The target, a bacterial flagellar protein: MNDIDIKRISTPITTGIPHRSPQDVADSTSCRSFKDILQERIDTATGVNFSRHAINRVMEREIDLSGENLERLNEAIKLAEEKGLDDTLILLDEAAFIVSVKNNTVITTVNKDEMTGNVFTNIDGTVVI

The starting design, a 76-residue minibinder: SKELYVEIYLEVMKEQYKMLQREFEKAGFDLKNPEDRKKLIEKFRKDAREGYKLLSVFLGGKLPDVSFEDLFKQVV

Predicted complex (target, then binder):
């Protein structure tokens, strides 16, 4: 008998015990939460990715990413790509988005009140829409 | 467009419920046992409610017109 065969036999017998908690199941699936999977599906359907930080900021500031504004954001990203920009500041109404064009990803957002006094040092350009 | 996000959410709910049922069975739960089924449903309800709140980001800061409970009942 070798160690591999012994371990495989013991493992199936051990895992047959029915005293596992729901939290153990949750932990085994927690690498890809329901929320993360849903966001990934929405990102695919809308054509732009949002970092987790950007989503949290949008929710905190109650920024409107409904279909019309999301389409405007997509158009701004496409324009930035045509101009050869990467780290781009997109101004949309009362909000600004910092976007990685190469990754098609919104990195973060700031509202108009937060832009006063901020310094944007890594921006290739700005798109206003 | 509202319909698109709700449709995506419902599809994810259906897929995730099936996956969670399989994971509970692998973990030794008997889903014919009422107590084990209750644990599954409570876990899934928590996860699905978090996803429902995310929809507000894409619906103008508002939750969908259809309630969470109505969508949940379509799956569970």
């Amino acid at each position: 008998m070798n160690d591999i065969d012994i371990k495989r036999i013991s493992t199936p017998i051990t895992t047959g015990i029915p005293h596992r908690s729901p939290q153990d199941v949750a932990d085994s699936t927690s690498c890809r939460s329901f929320k993360d999977i849903l966001q990934e599906r929405i990102d695919t359907a809308t054509g732009v990715n949002f970092s987790r930080h950007a989503i949290n900021r949008v929710m905190e500031r109650e920024i409107d990413l409904s279909g019309e504004n999301l389409e405007r954001l997509n158009e701004a990203i496409k324009l930035a790509e045509e101009k050869g920009l990467d780290d781009t500041l997109i101004l949309l109404d009362e909000a600004a988005f910092i976007v990685s064009v190469k990754n098609n990803t919104v990195i973060t957002t700031v509202n108009k009140d937060e832009m006063t006094g901020n310094v944007f040092t890594n921006i290739d350009g700005t798109v206003v829409i | 467009s509202k319909e698109l996000y709700v449709e995506i959410y419902l599809e994810v709910m259906k897929e995730q419920y099936k996956m969670l049922q399989r994971e509970f069975e692998k973990a030794g739960f008997d889903l014919k046992n009422p107590e084990d089924r209750k644990k599954l449903i409570e876990k899934f309800r928590k996860d699905a409610r978090e996803g429902y709140k995310l929809l507000s980001v894409f619906l103008g800061g508002k939750l969908p017109d259809v309630s969470f409970e109505d969508l949940f009942k379509q799956v569970v």

The site ran from a loop and helix around target P22, through a hydrophobic stretch bearing F34, L38 and I42, to I55, M59 and the following loop. Two binder helices lay against it. Every structure and binding outcome described here was computed, not measured.

The first design carried K43Y, in the second helix, where the lysine had only grazed target A26. It was predicted to outperform the starting design and became the running best. The tyrosine rested against target P22, Q23 and A26, so its ring probably covered this surface better than a flexible, charged chain.

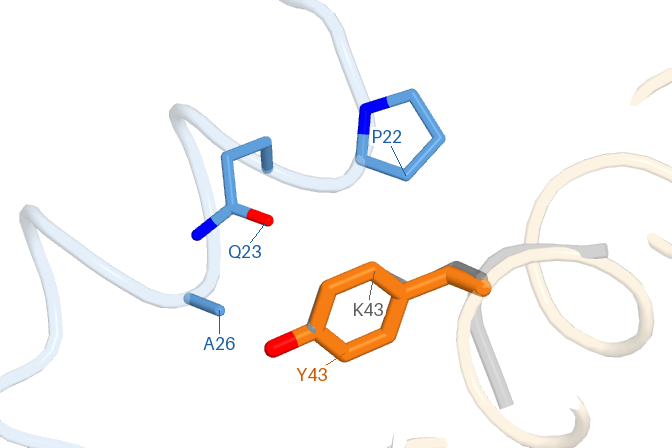
K43Y beside target P22, Q23 and A26, with the old side chain gray, the new one orange and target residues blue. In every panel, a dashed line is a polar contact in that particular model; a bond that most other predictions lack is treated as absent in the text.

F29L/A48G/G60D altered a loop phenylalanine lying on target R20 and V25, a helical alanine on target F34, and a loop glycine near target D64 and S66. The variant was predicted to bind worse. L29 and G48 kept only faint contact, while D60 hydrogen-bonded to target S66 but approached the negative D64. Lost packing and repulsion may both have contributed.

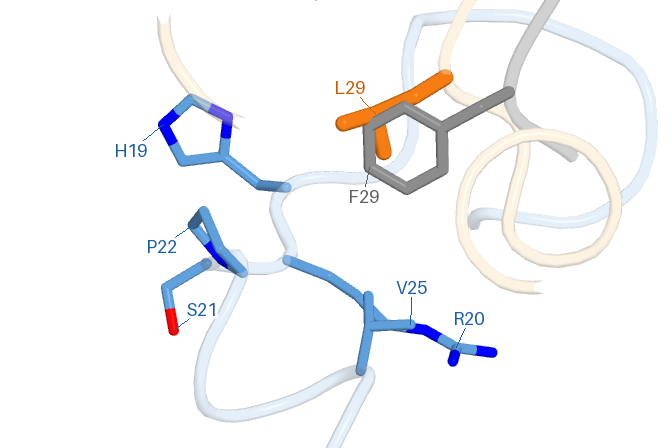
F29L beside target R20, P22 and V25.

Next came A48V/Y52F/L59A in the second helix, where A48 met target F34, Y52 had no steady partner and L59 brushed target S66. The computed outcome was an improvement, and all three replacements were kept. V48 still met target F34, although binder F44 no longer did. Binder L54 gained target I42, and F58 gained target T46 and F50, suggesting that the helix had settled differently.

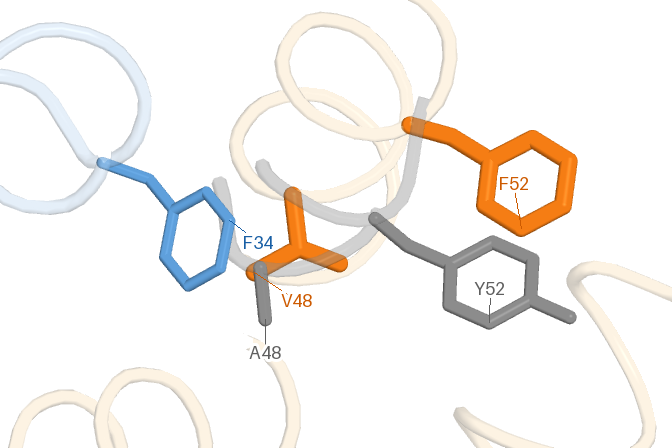
A48V and Y52F with target F34.

F29Y added a hydroxyl to the loop ring touching target V25. This design matched the running best in predicted binding and was set aside. Y29 hydrogen-bonded to the backbone of target R20 in place of that packing, apparently an even trade.

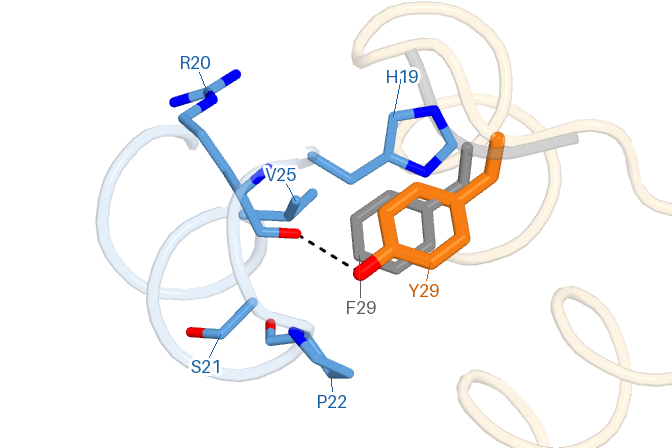
F29Y beside target R20, P22 and V25.

E11S/E23R/A27G changed the first helix, where E11 had no steady partner, E23 touched target T29 and A27 touched target V25. The variant was expected to bind about as well. R23 hydrogen-bonded to target S28 and met C31, but binder M19 and D47 lost contacts, perhaps cancelling the gain.

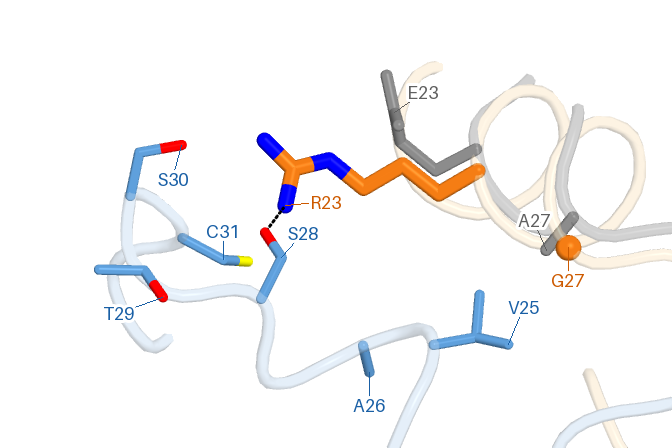
E23R and A27G with target V25, S28, T29 and C31.

M13L/F29Y/G61K replaced a first-helix methionine on target F34, the loop ring on target V25, and a loop glycine skimming target D64 and S66. Predicted binding improved, and this became the running best. L13 stayed on target F34, Y29 met target P18 and bonded to the R20 backbone, and K61 lay against target E62. Lysine plausibly suited that acidic loop, though it was never tested alone.

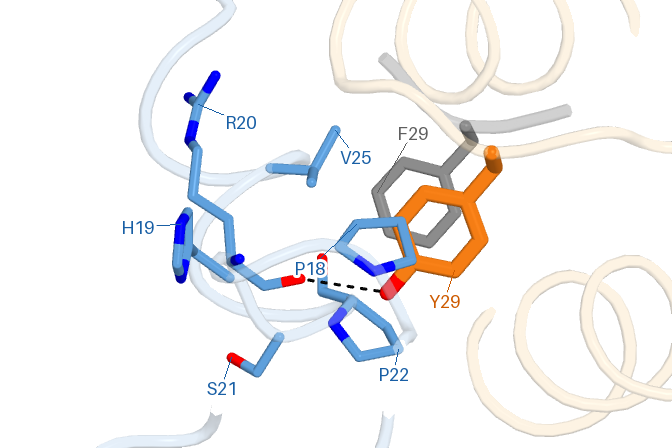
F29Y with target P18, R20 and V25.

Y9W/F24M/A27F altered first-helix residues: Y9 on target F34 and L38, F24 on target P22 and V25, and A27 on target V25. The design was predicted to underperform the running best. All three kept their partners, and F27 added target R20 and T29, while binder E50 lost target M59. The contacts did not clearly explain the decline.

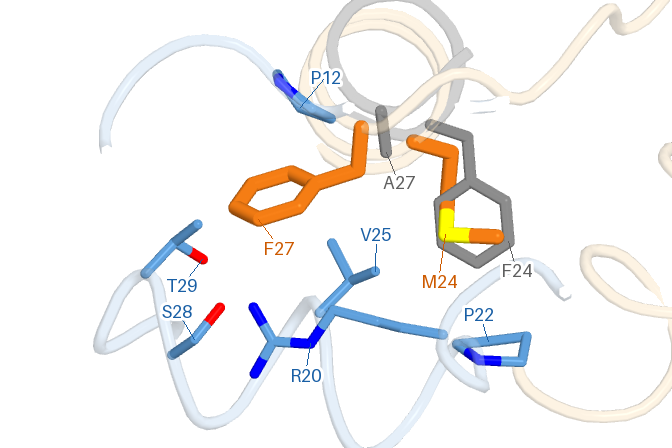
A27F and F24M with target R20, P22, V25 and T29.

L13M restored methionine where leucine touched target F34. The variant was modelled to bind about as well, so L13 stayed. Methionine met the same ring, suggesting that either hydrophobic chain served, and that the earlier gain came from G61K or the combination.

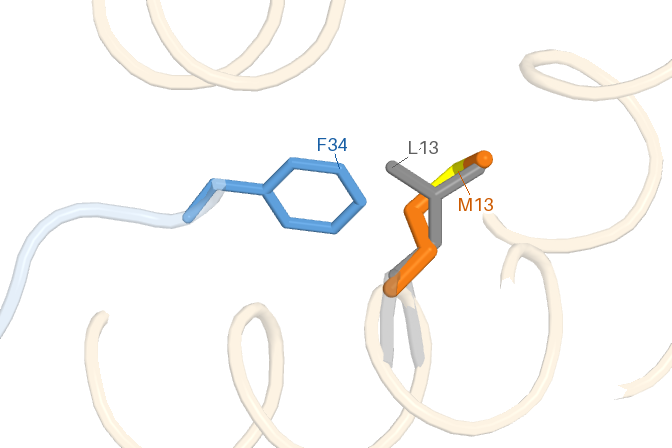
L13M beside target F34.

In Y9F/V12L/A27G, the old tyrosine touched target F34 and L38, the valine those two plus I37 and R41, and the alanine target V25. The prediction was essentially no change. F9 and L12 preserved the hydrophobic contacts, and G27 made a backbone hydrogen bond with target R20. The Y9 hydroxyl therefore seemed dispensable.

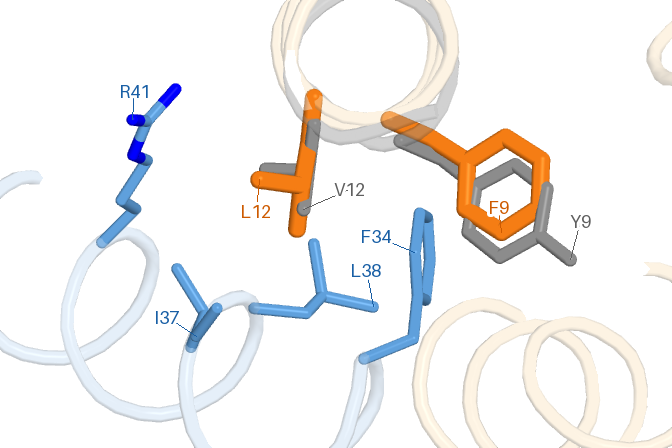
V12L and Y9F with target F34, I37, L38 and R41.

E11S removed a first-helix charge that lightly touched target R41. The design was predicted to match the running best. Serine made equally faint contact, consistent with a position at the rim of the interface.

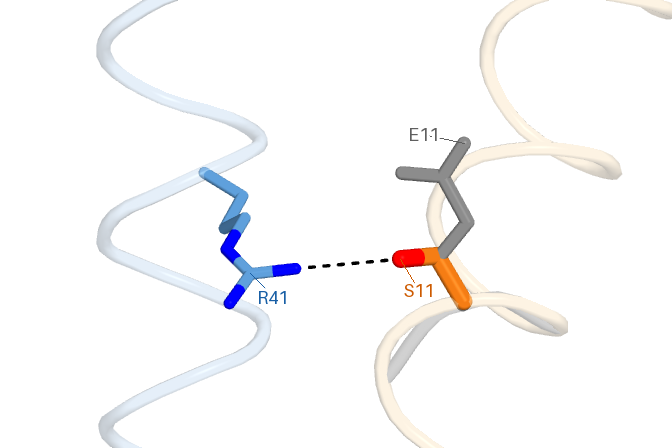
E11S near target R41.

L4I replaced a leucine that grazed target A45 from early in the first helix. The variant was expected to bind about as well. Isoleucine had no steady partner, and there had probably been little to lose.

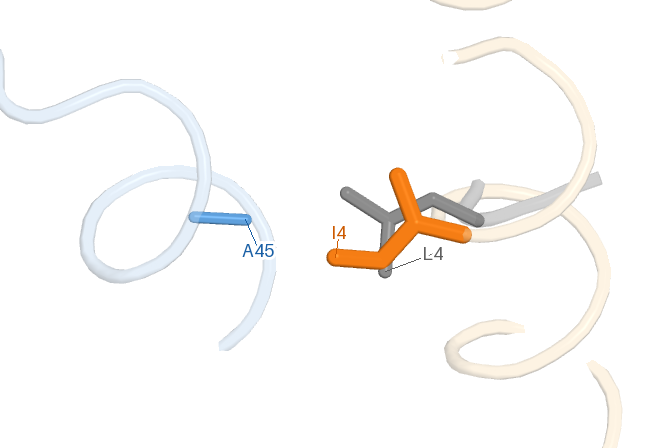
L4I near target A45.

Y9L/E15Q/E23D changed the ring on target F34 and L38, the glutamate in a salt bridge with target R41, and the glutamate on target T29. The computed outcome was a decline. L9 and D23 kept their partners, but Q15 had none, and binder Q16 lost target I37. The missing charge pair or the smaller side chain at position 9 could have mattered, but neither was isolated.

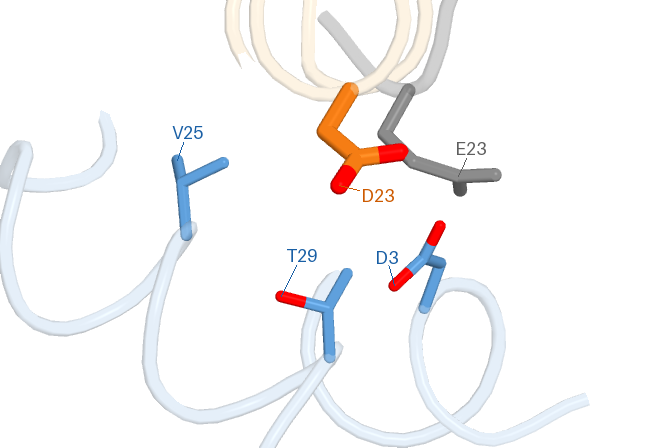
E23D with target V25 and T29.

L13Q/K39I/L54R replaced the leucine on target F34, a lysine brushing target P22, and a second-helix leucine nestled among target L38, Q39, I42, I55 and M59. The design was predicted to fall far below the running best. It could not be placed reliably on the target, so its new contacts were unknown. Putting polar and charged groups into hydrophobic contacts at positions 13 and 54 was a likely cause.

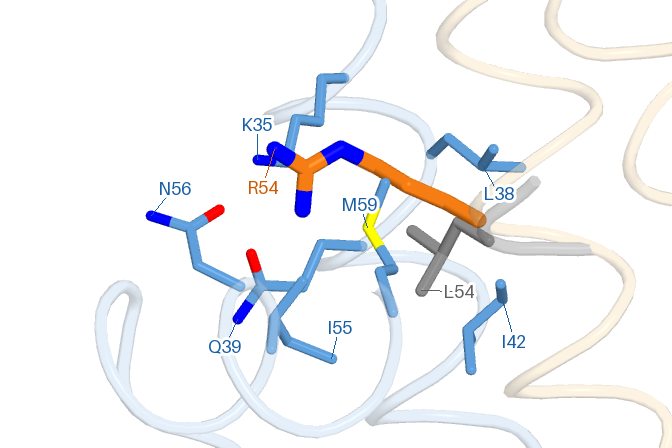
L54R, laid onto the earlier design's pose, with target L38, Q39, I42, I55 and M59.

F58Q replaced the second-helix ring surrounded by target I42, T46, F50, I55 and L65. The variant was predicted to bind far worse, and no dependable bound arrangement emerged. Here a single replacement was responsible. Glutamine probably could not fill this largely nonpolar pocket, and burying an amide without hydrogen-bond partners is costly.

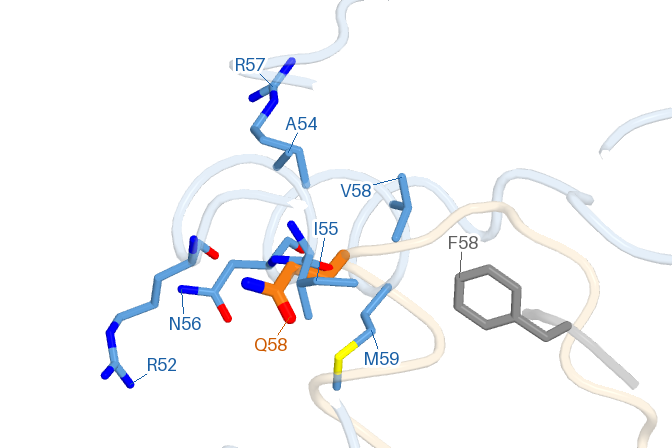
F58Q, laid onto the earlier design's pose, near target I55, V58 and M59.

S1H/K39S/D47I changed the first residue, which had no steady partner, and two second-helix residues lightly touching target P22 and F34, respectively. Predicted binding declined. The new side chains made no more contact than the old, and binder E50 lost target M59, as it also had in designs that held level. The contacts left this result unexplained.

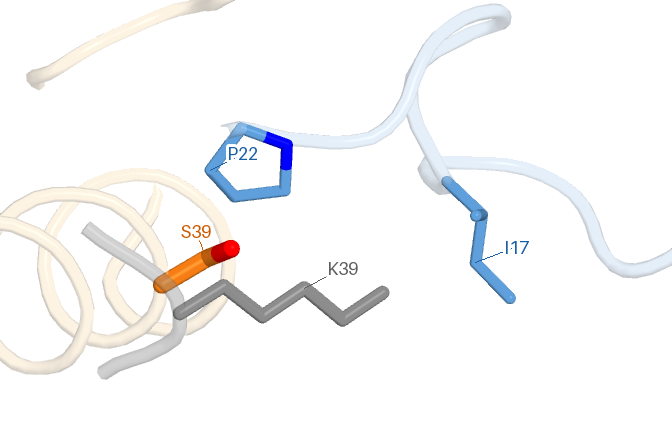
K39S near target I17 and P22.

L4M/Y9F/A27G revisited the leucine near target A45, the tyrosine on target F34 and L38, and the alanine on target V25. The design equalled the running best in modelled binding. M4 remained peripheral, F9 kept both partners, and G27 again bonded to the backbone of target R20. Phenylalanine once more appeared an adequate stand-in for tyrosine.

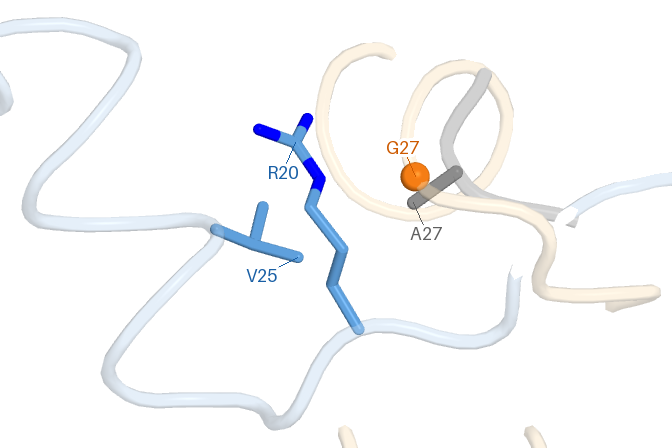
A27G with target R20 and V25.

V12L/K39A/V48A replaced the valine among target F34, I37, L38 and R41, the lysine near target P22, and the valine on target F34. The variant was predicted to bind about as well. L12 kept the same partners, while A39 and A48 made only light contact. The salt bridge from binder E15 to target R41 disappeared, suggesting that neither it nor V48 was essential in this setting.

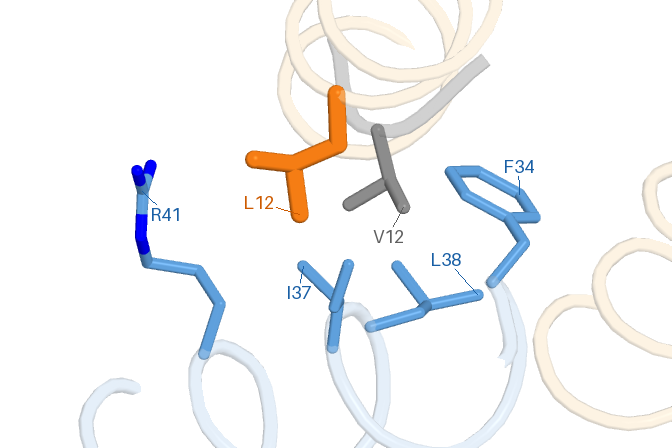
V12L with target F34, I37, L38 and R41.

The best design overall carried M13L/F29Y/K43Y/A48V/Y52F/L59A/G61K. It was predicted to bind far better than the start, with a confidently modelled interface.

Its sequence: SKELYVEIYLEVLKEQYKMLQREFEKAGYDLKNPEDRKKLIEYFRKDVREGFKLLSVFAGKKLPDVSFEDLFKQVV

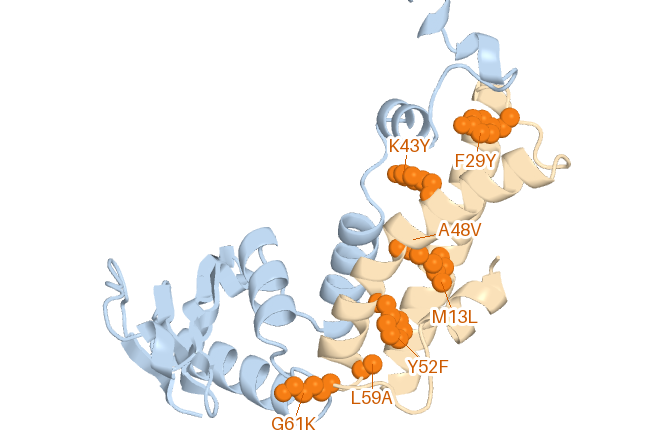
The final complex, with the target pale blue, the binder pale orange and side chains that differ from the start as orange spheres.

The predictions favored a binder that covered this target with hydrophobic side chains. The clearest evidence was for two aromatic rings, binder F58 among target I42, F50, I55 and L65, and binder Y43 against target P22, Q23 and A26. Binder L54 shared much of the hydrophobic surface beside F58, though it was only replaced alongside other residues. Around target F34 and L38, the models accepted tyrosine or phenylalanine at binder position 9, valine or leucine at 12, and leucine or methionine at 13. Binder position 29 took either phenylalanine or tyrosine, K61 beside target E62 may have helped, and positions 4 and 11 tolerated the replacements tried.

Above all, the predictions disfavored a polar replacement at binder position 58, and the combination that put polar or charged residues at 13 and 54. Weaker evidence, all from combined replacements, argued against an acid near target D64, leucine at binder position 29, leucine or tryptophan at 9, and a bulky ring at 27.